Designing a minibinder against a SleB domain cell wall hydrolase

The surface covered by this binder is mostly loops. One presents neighboring tryptophans, another mixes lysines with small and polar residues, and a third carries a further tryptophan beside a few strands. It belongs to a cell wall hydrolase SleB domain-containing protein from Alphaproteobacteria. All structures and binding effects described here are computed, not measured in a laboratory.

Target sequence: MNEAQLVLARTAYGEARGEGYAGMQAVANVVMRRATLGGWWGDSVISVCMKKAQFTAWNQNDPNAALIRTKEPNKGDALFDLAYEIAGLAIAGDLPDVTGGATHYYNPRIVTPTWISAFNETAVVGQHRFGVA

Starting binder sequence: MSEEEKERAVEEYAELFLEVFLDFLEYAVKQGVSREKLEEAVRYFREFLAEFSREALRLKEVTEEFALESFRLFMFFLESKIILNQ

The two are predicted to dock like this:
């Protein structure tokens, strides 16, 4: 069992399982990009994923997050199995980037536009806009 | 969600956001950010919290998705203005 793969799978699953392969792929793309850049957001797959207040799966106050943190591959959850495979490809360097090199994303139906002036959109995947500074 | 429940949620998220913001300030100091830029970061954070509170209380409920997506976008804006633009 690869700890980084499991953490990334849980992260993508928690963020985007309702948007299927492409949504979870895009979240994994962002995590890998941040881990490569080594900025404020973290400098490894695990540290990026587990940065406080960043990804749903690691919010300690959310019972749904607690359930997500128990997920393992091959336990009857096909979407999680897919997330696990996506995470494996990402860590191996074999996951295509569908975000245009994005480091961030947001859902415009949820957030207000006050803080978007630094956001340069590079892709749309599902309901999220992906972009760079 | 009652007004009291929303107010409580706002307070809880604000505590979480402050914890993360303090970690950001520590990072910024290590990057050599000037005191003037650190003070600017504090002003942005205060503005964000005020806006977050107003918007959260206007909504029917304060969801985790709203809170976390709002804060992620704000922190990305902040990194751009304070770290990348120094």
């Amino acid at each position: 069992m690869n700890e980084a793969q499991l953490v990334l799978a849980r992260t993508a699953y928690g963020e985007a399982r309702g948007e299927g392969y492409a949504g979870m792929q895009a979240v994994a793309n962002v995590v890998m990009r941040r881990a490569t850049l080594g900025g404020w957001w973290g400098d490894s797959v695990i540290s990026v994923c587990m940065k406080k207040a960043q990804f749903t799966a690691w919010n300690q106050n959310d019972p749904n997050a607690a359930l997500i943190r128990t997920k393992e591959p091959n336990k009857g959850d096909a979407l999680f199995d897919l997330a696990y495979e996506i995470a494996g490809l990402a860590i191996a360097g074999d996951l295509p980037d569908v975000t245009g090199g994005a480091t961030h994303y947001y859902n415009p139906r949820i957030v207000t536009p006050t803080w978007i002036s630094a956001f340069n959109e590079t892709a749309v995947v599902g309901q999220h806009r992906f972009g760079v500074a | 969600m009652s007004e009291e429940e929303k107010e409580r949620a706002v307070e809880e998220y604000a505590e979480l956001f402050l914890e993360v913001f303090l970690d950001f300030l520590e990072y910024a100091v290590k990057q050599g950010v000037s005191r003037e830029k650190l003070e600017e970061a504090v002003r942005y954070f205060r503005e964000f919290l005020a806006e977050f509170s107003r918007e959260a209380l206007r909504l029917k409920e304060v969801t985790e998705e709203f809170a976390l997506e709002s804060f992620r976008l704000f922190m990305f804006f902040l990194e751009s203005k304070i770290i990348l633009n120094q």

The binder has 86 residues and three helices. Helix 1 faces the target's Trp40 and Lys52, helix 2 faces its Trp115, and helix 3 runs across the whole site. Each mutant is made from, and compared with, the baseline, meaning the best design so far. Substitutions always refer to the binder.

Mutant 1 combines L16Y, E47R and M75Y, in helices 1, 2 and 3 respectively. The old side chains rest against target Ala53, Trp115 and the Trp40/Trp41 pair, in that order. With these substitutions, the binder is predicted to bind far less avidly. Tyr16 adds hydrogen bonds to target Asn59 and the Ala53 backbone, and Arg47 stays on Trp115, but Tyr75 loses Trp41. The larger side chains may fit poorly, though none can be blamed individually.

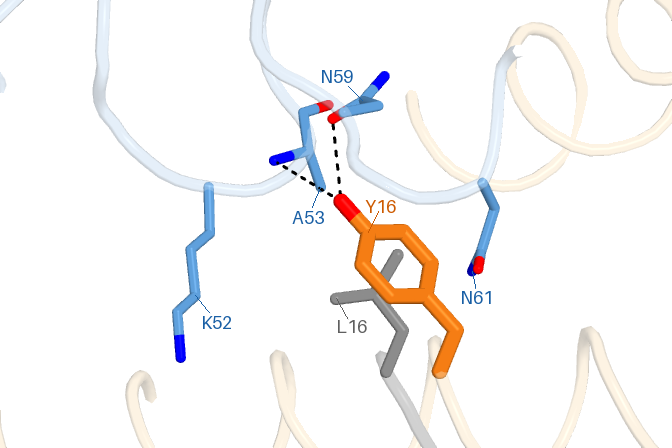
L16Y near target Lys52, Ala53, Asn59 and Asn61, with the old side chain gray, the new one orange and target residues blue. Here and below, any dashes link polar atoms that lie close in one sampled model; the description keeps to bonds found in a majority of the models.

Mutant 2 is L68P, replacing a helix 3 leucine that lies against target Ala53. Modelled binding suffers. Proline only grazes Ala53, and binder Glu64 loses its hold on target Asn59. Proline lacks the backbone NH needed for helical hydrogen bonding, so it probably distorts this stretch.

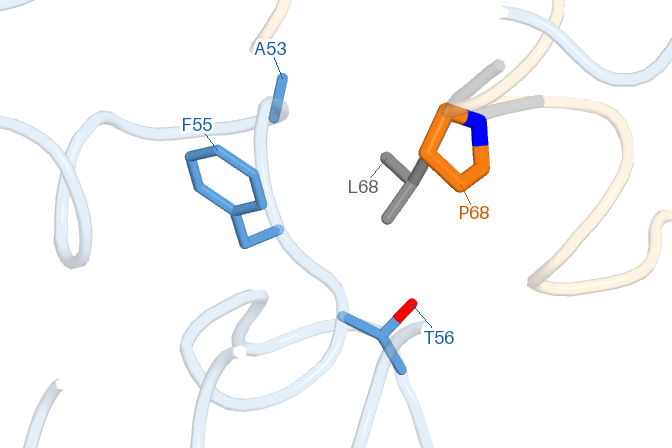
L68P beside target Ala53, Phe55 and Thr56.

Mutant 3 is F74M, at a helix 3 phenylalanine that touches target Trp115. This variant loses predicted affinity. Methionine still reaches Trp115, so the contacts offer little explanation, although a flexible chain may support the indole less well than a rigid ring.

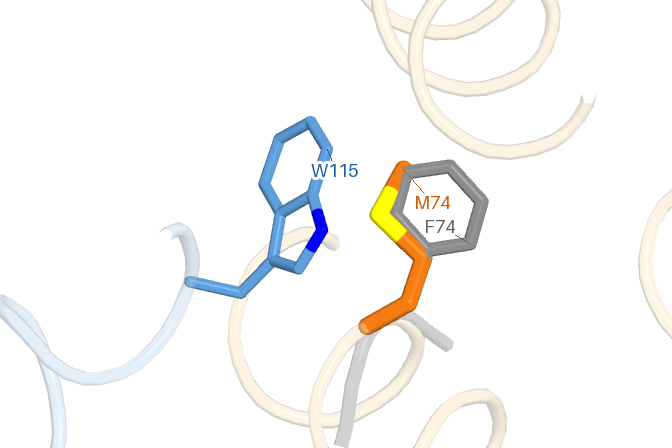
F74M beside target Trp115.

Mutant 4 combines E19A and V20Y in helix 1 with E64F in helix 3. Glu19 forms a salt bridge with target Lys52, Val20 touches Trp40 and Lys52, and Glu64 hydrogen-bonds to Asn59 close to the like-charged Asp62. The variant is predicted to associate far less readily than the baseline. No reliable bound arrangement emerges, so a lost salt bridge and crowding at position 20 are only possible causes.

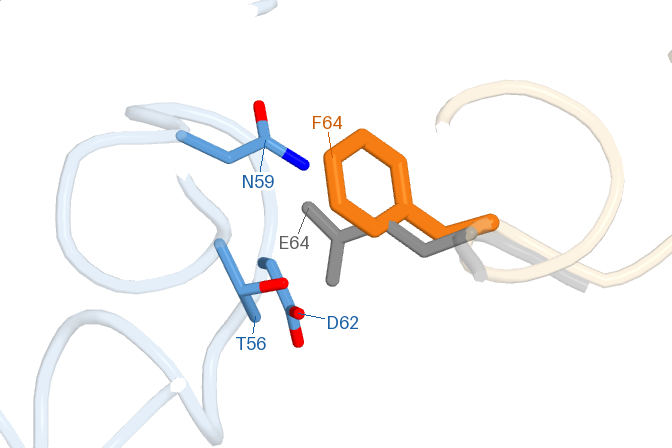
E64F near target Thr56, Asn59 and Asp62.

Mutant 5 is L59R, at a binder loop leucine with no consistent target contact. With arginine here, the binder is expected to bind more avidly. The long side chain hydrogen-bonds to the backbone of target Ile110, probably adding an anchor at the interface edge without disturbing the rest. L59R enters the baseline.

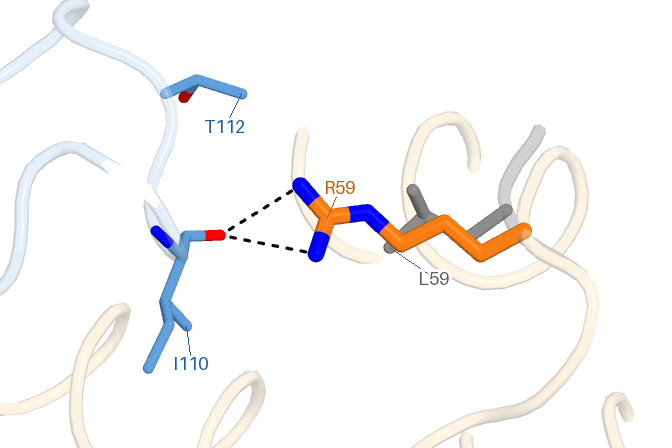
L59R near target Ile110 and Thr112.

Mutant 6 is S80W, at a helix 3 serine that just brushes target Ala118 and Ala133. The computed effect on binding is unfavorable. Tryptophan presses against both alanines, while binder Glu19 loses its packing against target Lys52. The bulky ring may shift the binder, so more contact need not mean a better fit.

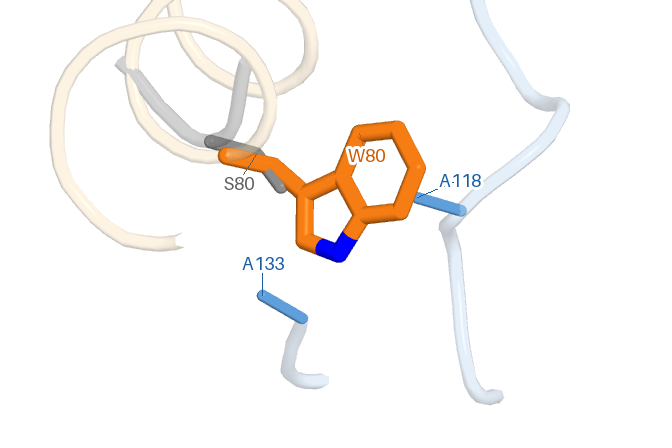
S80W beside target Ala118 and Ala133.

Mutant 7 is F77L, changing another helix 3 phenylalanine that meets target Trp115. The variant loses much predicted affinity. Leucine touches Trp115 and Ala118, but binder Glu47 leaves Trp115, and Glu51 loses its hydrogen bonds to target Thr112 and Thr114. The phenyl ring probably helps seat this target loop against helix 2.

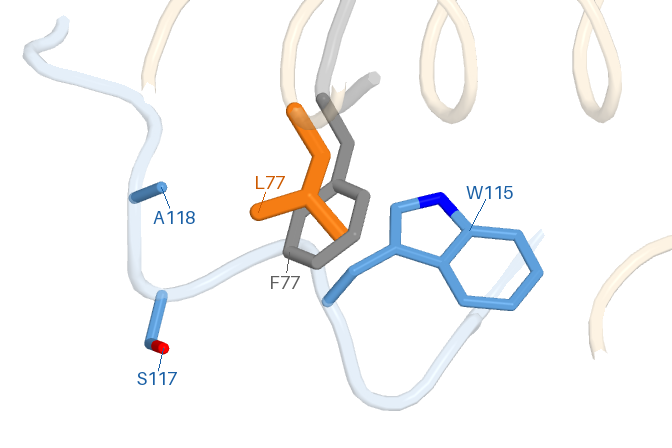
F77L near target Trp115, Ser117 and Ala118.

Mutant 8 is L68K, at the helix 3 leucine now touching target Ala53 and Thr56. It is predicted to associate about as readily as the baseline. Lysine lies along target Gln54 and Phe55, hydrogen-bonds to Thr56 and forms a salt bridge with Glu15. The cost of removing water from these polar groups may cancel the gain. Unlike proline, lysine suits a helix, but Leu68 stays.

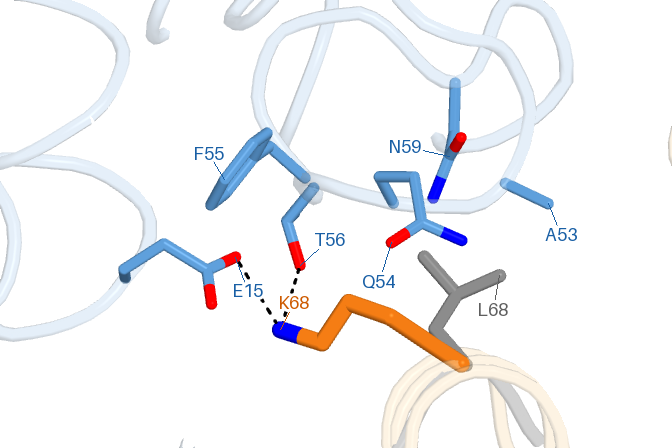
L68K near target Glu15, Ala53, Gln54, Phe55 and Thr56.

Mutant 9 combines V20I and D23S in helix 1 with E69R in helix 3. Val20 touches target Trp40 and Lys52, Asp23 skims Trp40, and Glu69 touches Ile110 and hydrogen-bonds to His128 and the Asn107 backbone. With this set, the binder is expected to bind far less avidly. Ile20 loses Trp40, which Ser23 still only skims. Arg69 keeps Ile110 but trades the old hydrogen bonds for links to target Glu15 and Thr56. The losses at either 20 or 69 could be responsible.

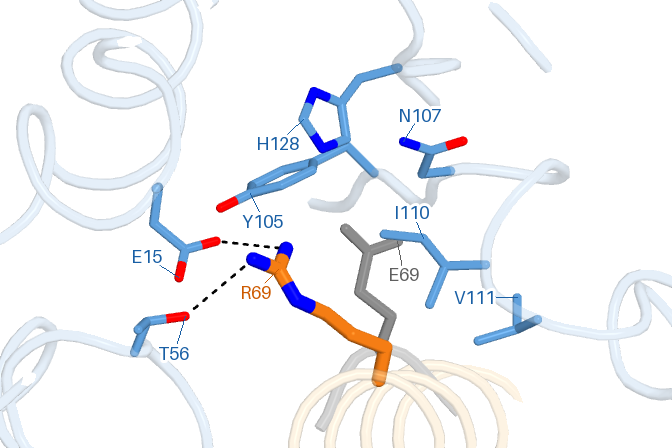
E69R among target Glu15, Thr56, Asn107, Ile110 and His128.

Mutant 10 is F76W, at a helix 3 ring nestled among target His104, Ala118, Phe119, Val132 and Ala133. The substitution hurts computed binding. Tryptophan hydrogen-bonds to the Val132 backbone but loses Ala118, and binder Glu51 and Glu55 both let go of target Thr112. The pocket seems better sized for phenylalanine.

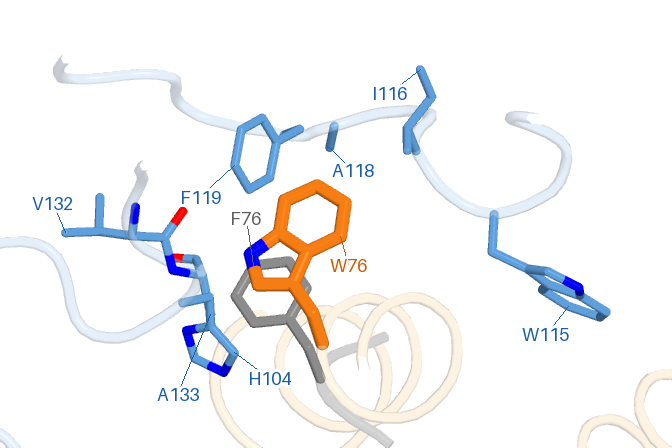
F76W among target His104, Ala118, Phe119, Val132 and Ala133.

Mutant 11 is Y13Q, at a helix 1 tyrosine in glancing contact with target Asn59. The variant roughly keeps its predicted affinity. Glutamine finds no lasting partner, suggesting that the original contact contributes little. The baseline is unchanged.

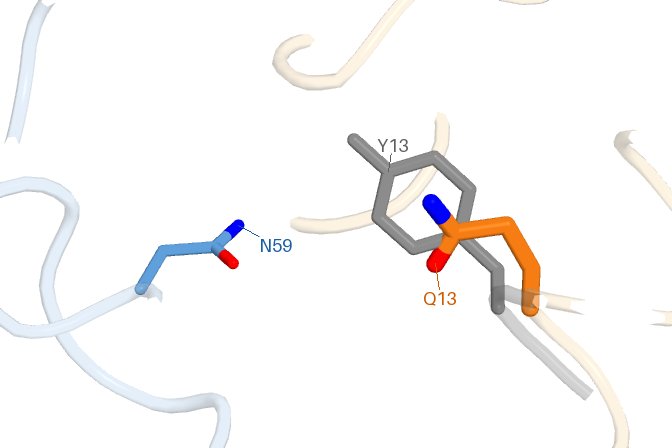
Y13Q near target Asn59.

Mutant 12 combines F74I, F76Y and E79M, all in helix 3. Phe74 touches target Trp115, Phe76 fills the pocket by His104, and Glu79 lies against Trp41. The variant associates less readily in the prediction. Ile74 keeps Trp115, Met79 reaches both Trp40 and Trp41, and Tyr76 hydrogen-bonds to the target backbone at Ala118, Asn120 and Val132. As with F76W, however, helix 2 loses contacts with target Thr112. Enlarging residue 76 may again be costly, though its effect is not isolated here.

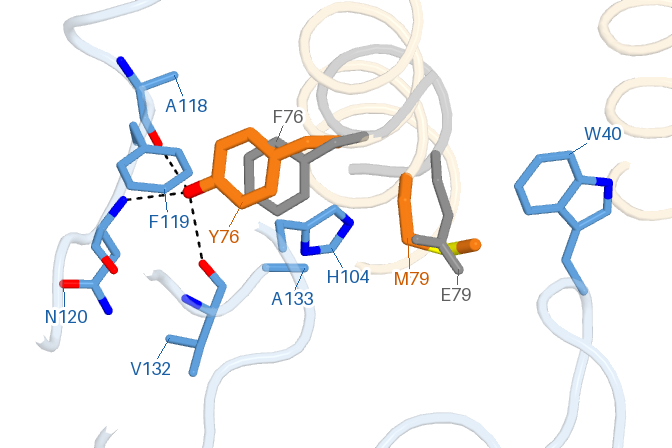
F76Y and E79M near target Trp40, His104, Ala118, Asn120 and Val132.

Mutant 13 combines L16E in helix 1 with E69Q and L73N in helix 3. Leu16 touches target Ala53, Glu69 engages Asn107, Ile110 and His128, and Leu73 sits among Tyr106, Val111, Trp115 and Ile116. With these substitutions, the binder is predicted to bind more avidly. Glu16 lies against target Lys52 and hydrogen-bonds to Asn61. Gln69 gives up His128 but retains Ile110 and the Asn107 backbone bond that arginine loses. Asn73 keeps Tyr106 and Ile116 and hydrogen-bonds to His104, perhaps satisfying a polar group that leucine cannot. The credit cannot be divided, and all three enter the baseline.

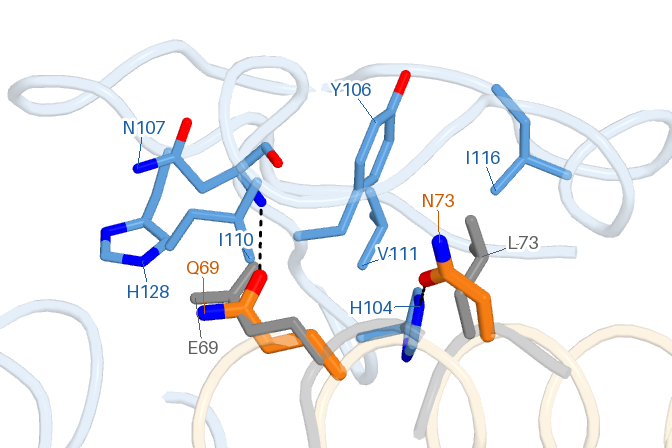
L73N and E69Q near target His104, Tyr106, Asn107, Ile110, Ile116 and His128.

Mutant 14 is E79Y, at the helix 3 glutamate now lying against target Trp40 and Trp41. The change helps modelled binding. Tyrosine keeps both partners, while binder Asp23 gains a hydrogen bond to Trp40 and Phe76 reaches Trp41. An aromatic ring probably suits these indoles better than a charged carboxylate does. E79Y is carried forward.

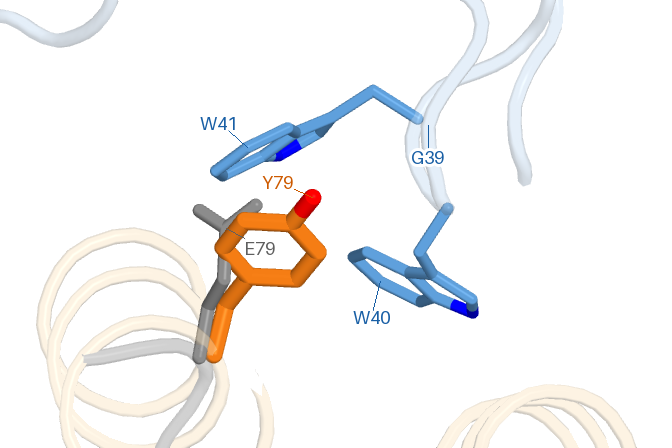
E79Y beside target Gly39, Trp40 and Trp41.

Mutant 15 is F66Y, at a helix 3 ring that only brushes target Ile110 and Val111. Predicted affinity stays about the same. Tyrosine makes equally light contact, and its hydroxyl apparently finds no target partner. Phe66 remains.

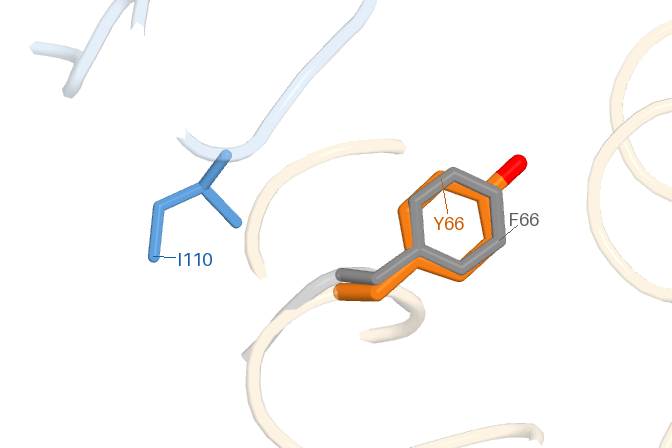
F66Y near target Ile110.

Mutant 16 combines Y44W and E47I in helix 2 with F74L in helix 3. Tyr44 grazes target Trp115, while Glu47 and Phe74 rest against it. The variant is expected to associate about as readily as the baseline. All three new side chains touch Trp115. Given the result for F74M, added packing at 44 or 47 might offset a loss at 74, or leucine may simply fit better than methionine. None is kept.

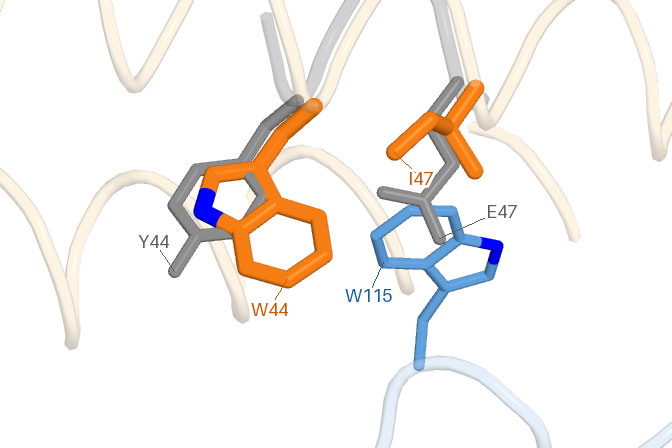
E47I and Y44W beside target Trp115.

Mutant 17 is R43K, at a helix 2 arginine with no stable target contact. With lysine here, the binder is predicted to bind much as before. Lysine also stays clear of the target and preserves the charge, which likely explains the indifference. Arg43 stays.

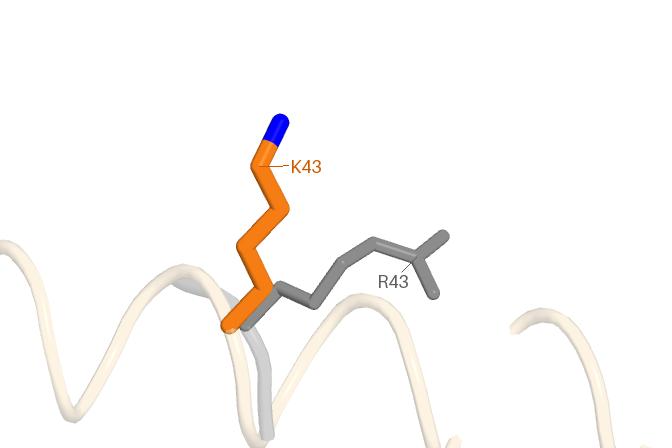
R43K, with no target residue close enough to be drawn.

Mutant 18 combines E51Y in helix 2 with E64H and S70L in helix 3. Glu51 hydrogen-bonds to target Thr114 and Trp115, Glu64 bonds to Asn59 near Asp62, and Ser70 skims Val111. The set neither clearly helps nor hurts computed binding. Tyr51 lies against target Thr114 and bonds to Thr112 instead, while Leu70 makes only light contacts. His64 touches target Asn61 and Asp62, removing the like-charge pairing but also its bond to Asn59. These exchanges may balance, and none is retained.

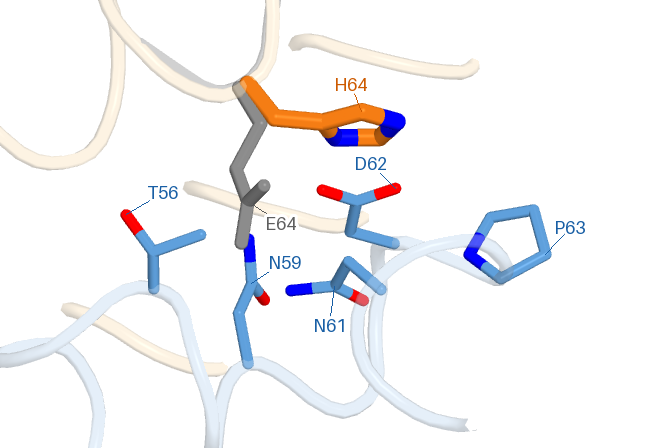
E64H near target Thr56, Asn59, Asn61 and Asp62.

The best design overall is mutant 14, which carries L16E, L59R, E69Q, L73N and E79Y. It is predicted to bind far better than the starting binder, with a confidently modelled interface.

Final binder sequence: MSEEEKERAVEEYAEEFLEVFLDFLEYAVKQGVSREKLEEAVRYFREFLAEFSREALRRKEVTEEFALQSFRNFMFFLYSKIILNQ

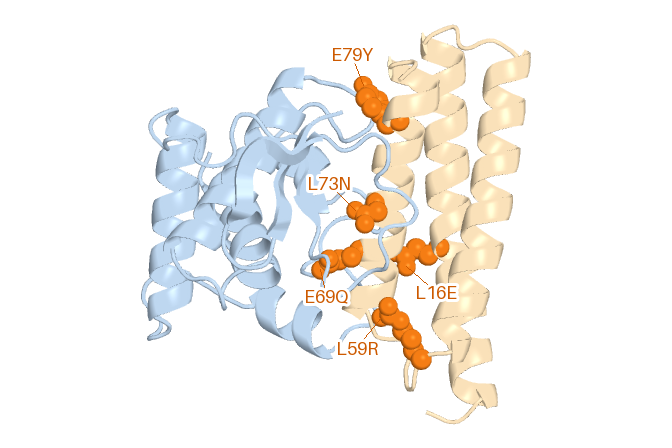
The final complex, with the target pale blue, the binder pale orange and side chains that differ from the start shown as orange spheres.

For this target, the predictions favor aromatic rings against its exposed tryptophans. Binder Phe77 and Phe74 meet target Trp115, supported by Phe48, while Tyr79 covers Trp40 and Trp41, with Val20, Phe24, Tyr27 and Met75 also around Trp40. The target pocket by His104, Phe119 and Val132 prefers phenylalanine at binder position 76 to the larger rings tried.

Around these patches, the models favor well-placed polar groups. Binder Arg59 reaches the backbone of target Ile110. Gln69 and Asn73, whose benefit is seen only together with Glu16, bond to target Asn107 and His104. The final design also pairs binder Glu19, Asp23 and Arg72 with target Lys52, Lys51 and Glu15, respectively. Binder positions 13, 43 and 66 tolerate the changes tried, and 68 accepts leucine or lysine.

The predictions argue against proline within helix 3, leucine at 77, methionine at 74, and tryptophan at 76 or 80. They also suggest caution about enlarging Val20, a change seen only in combinations that fare badly. A new hydrogen bond or salt bridge does not guarantee better predicted binding, especially when established contacts are lost along the way.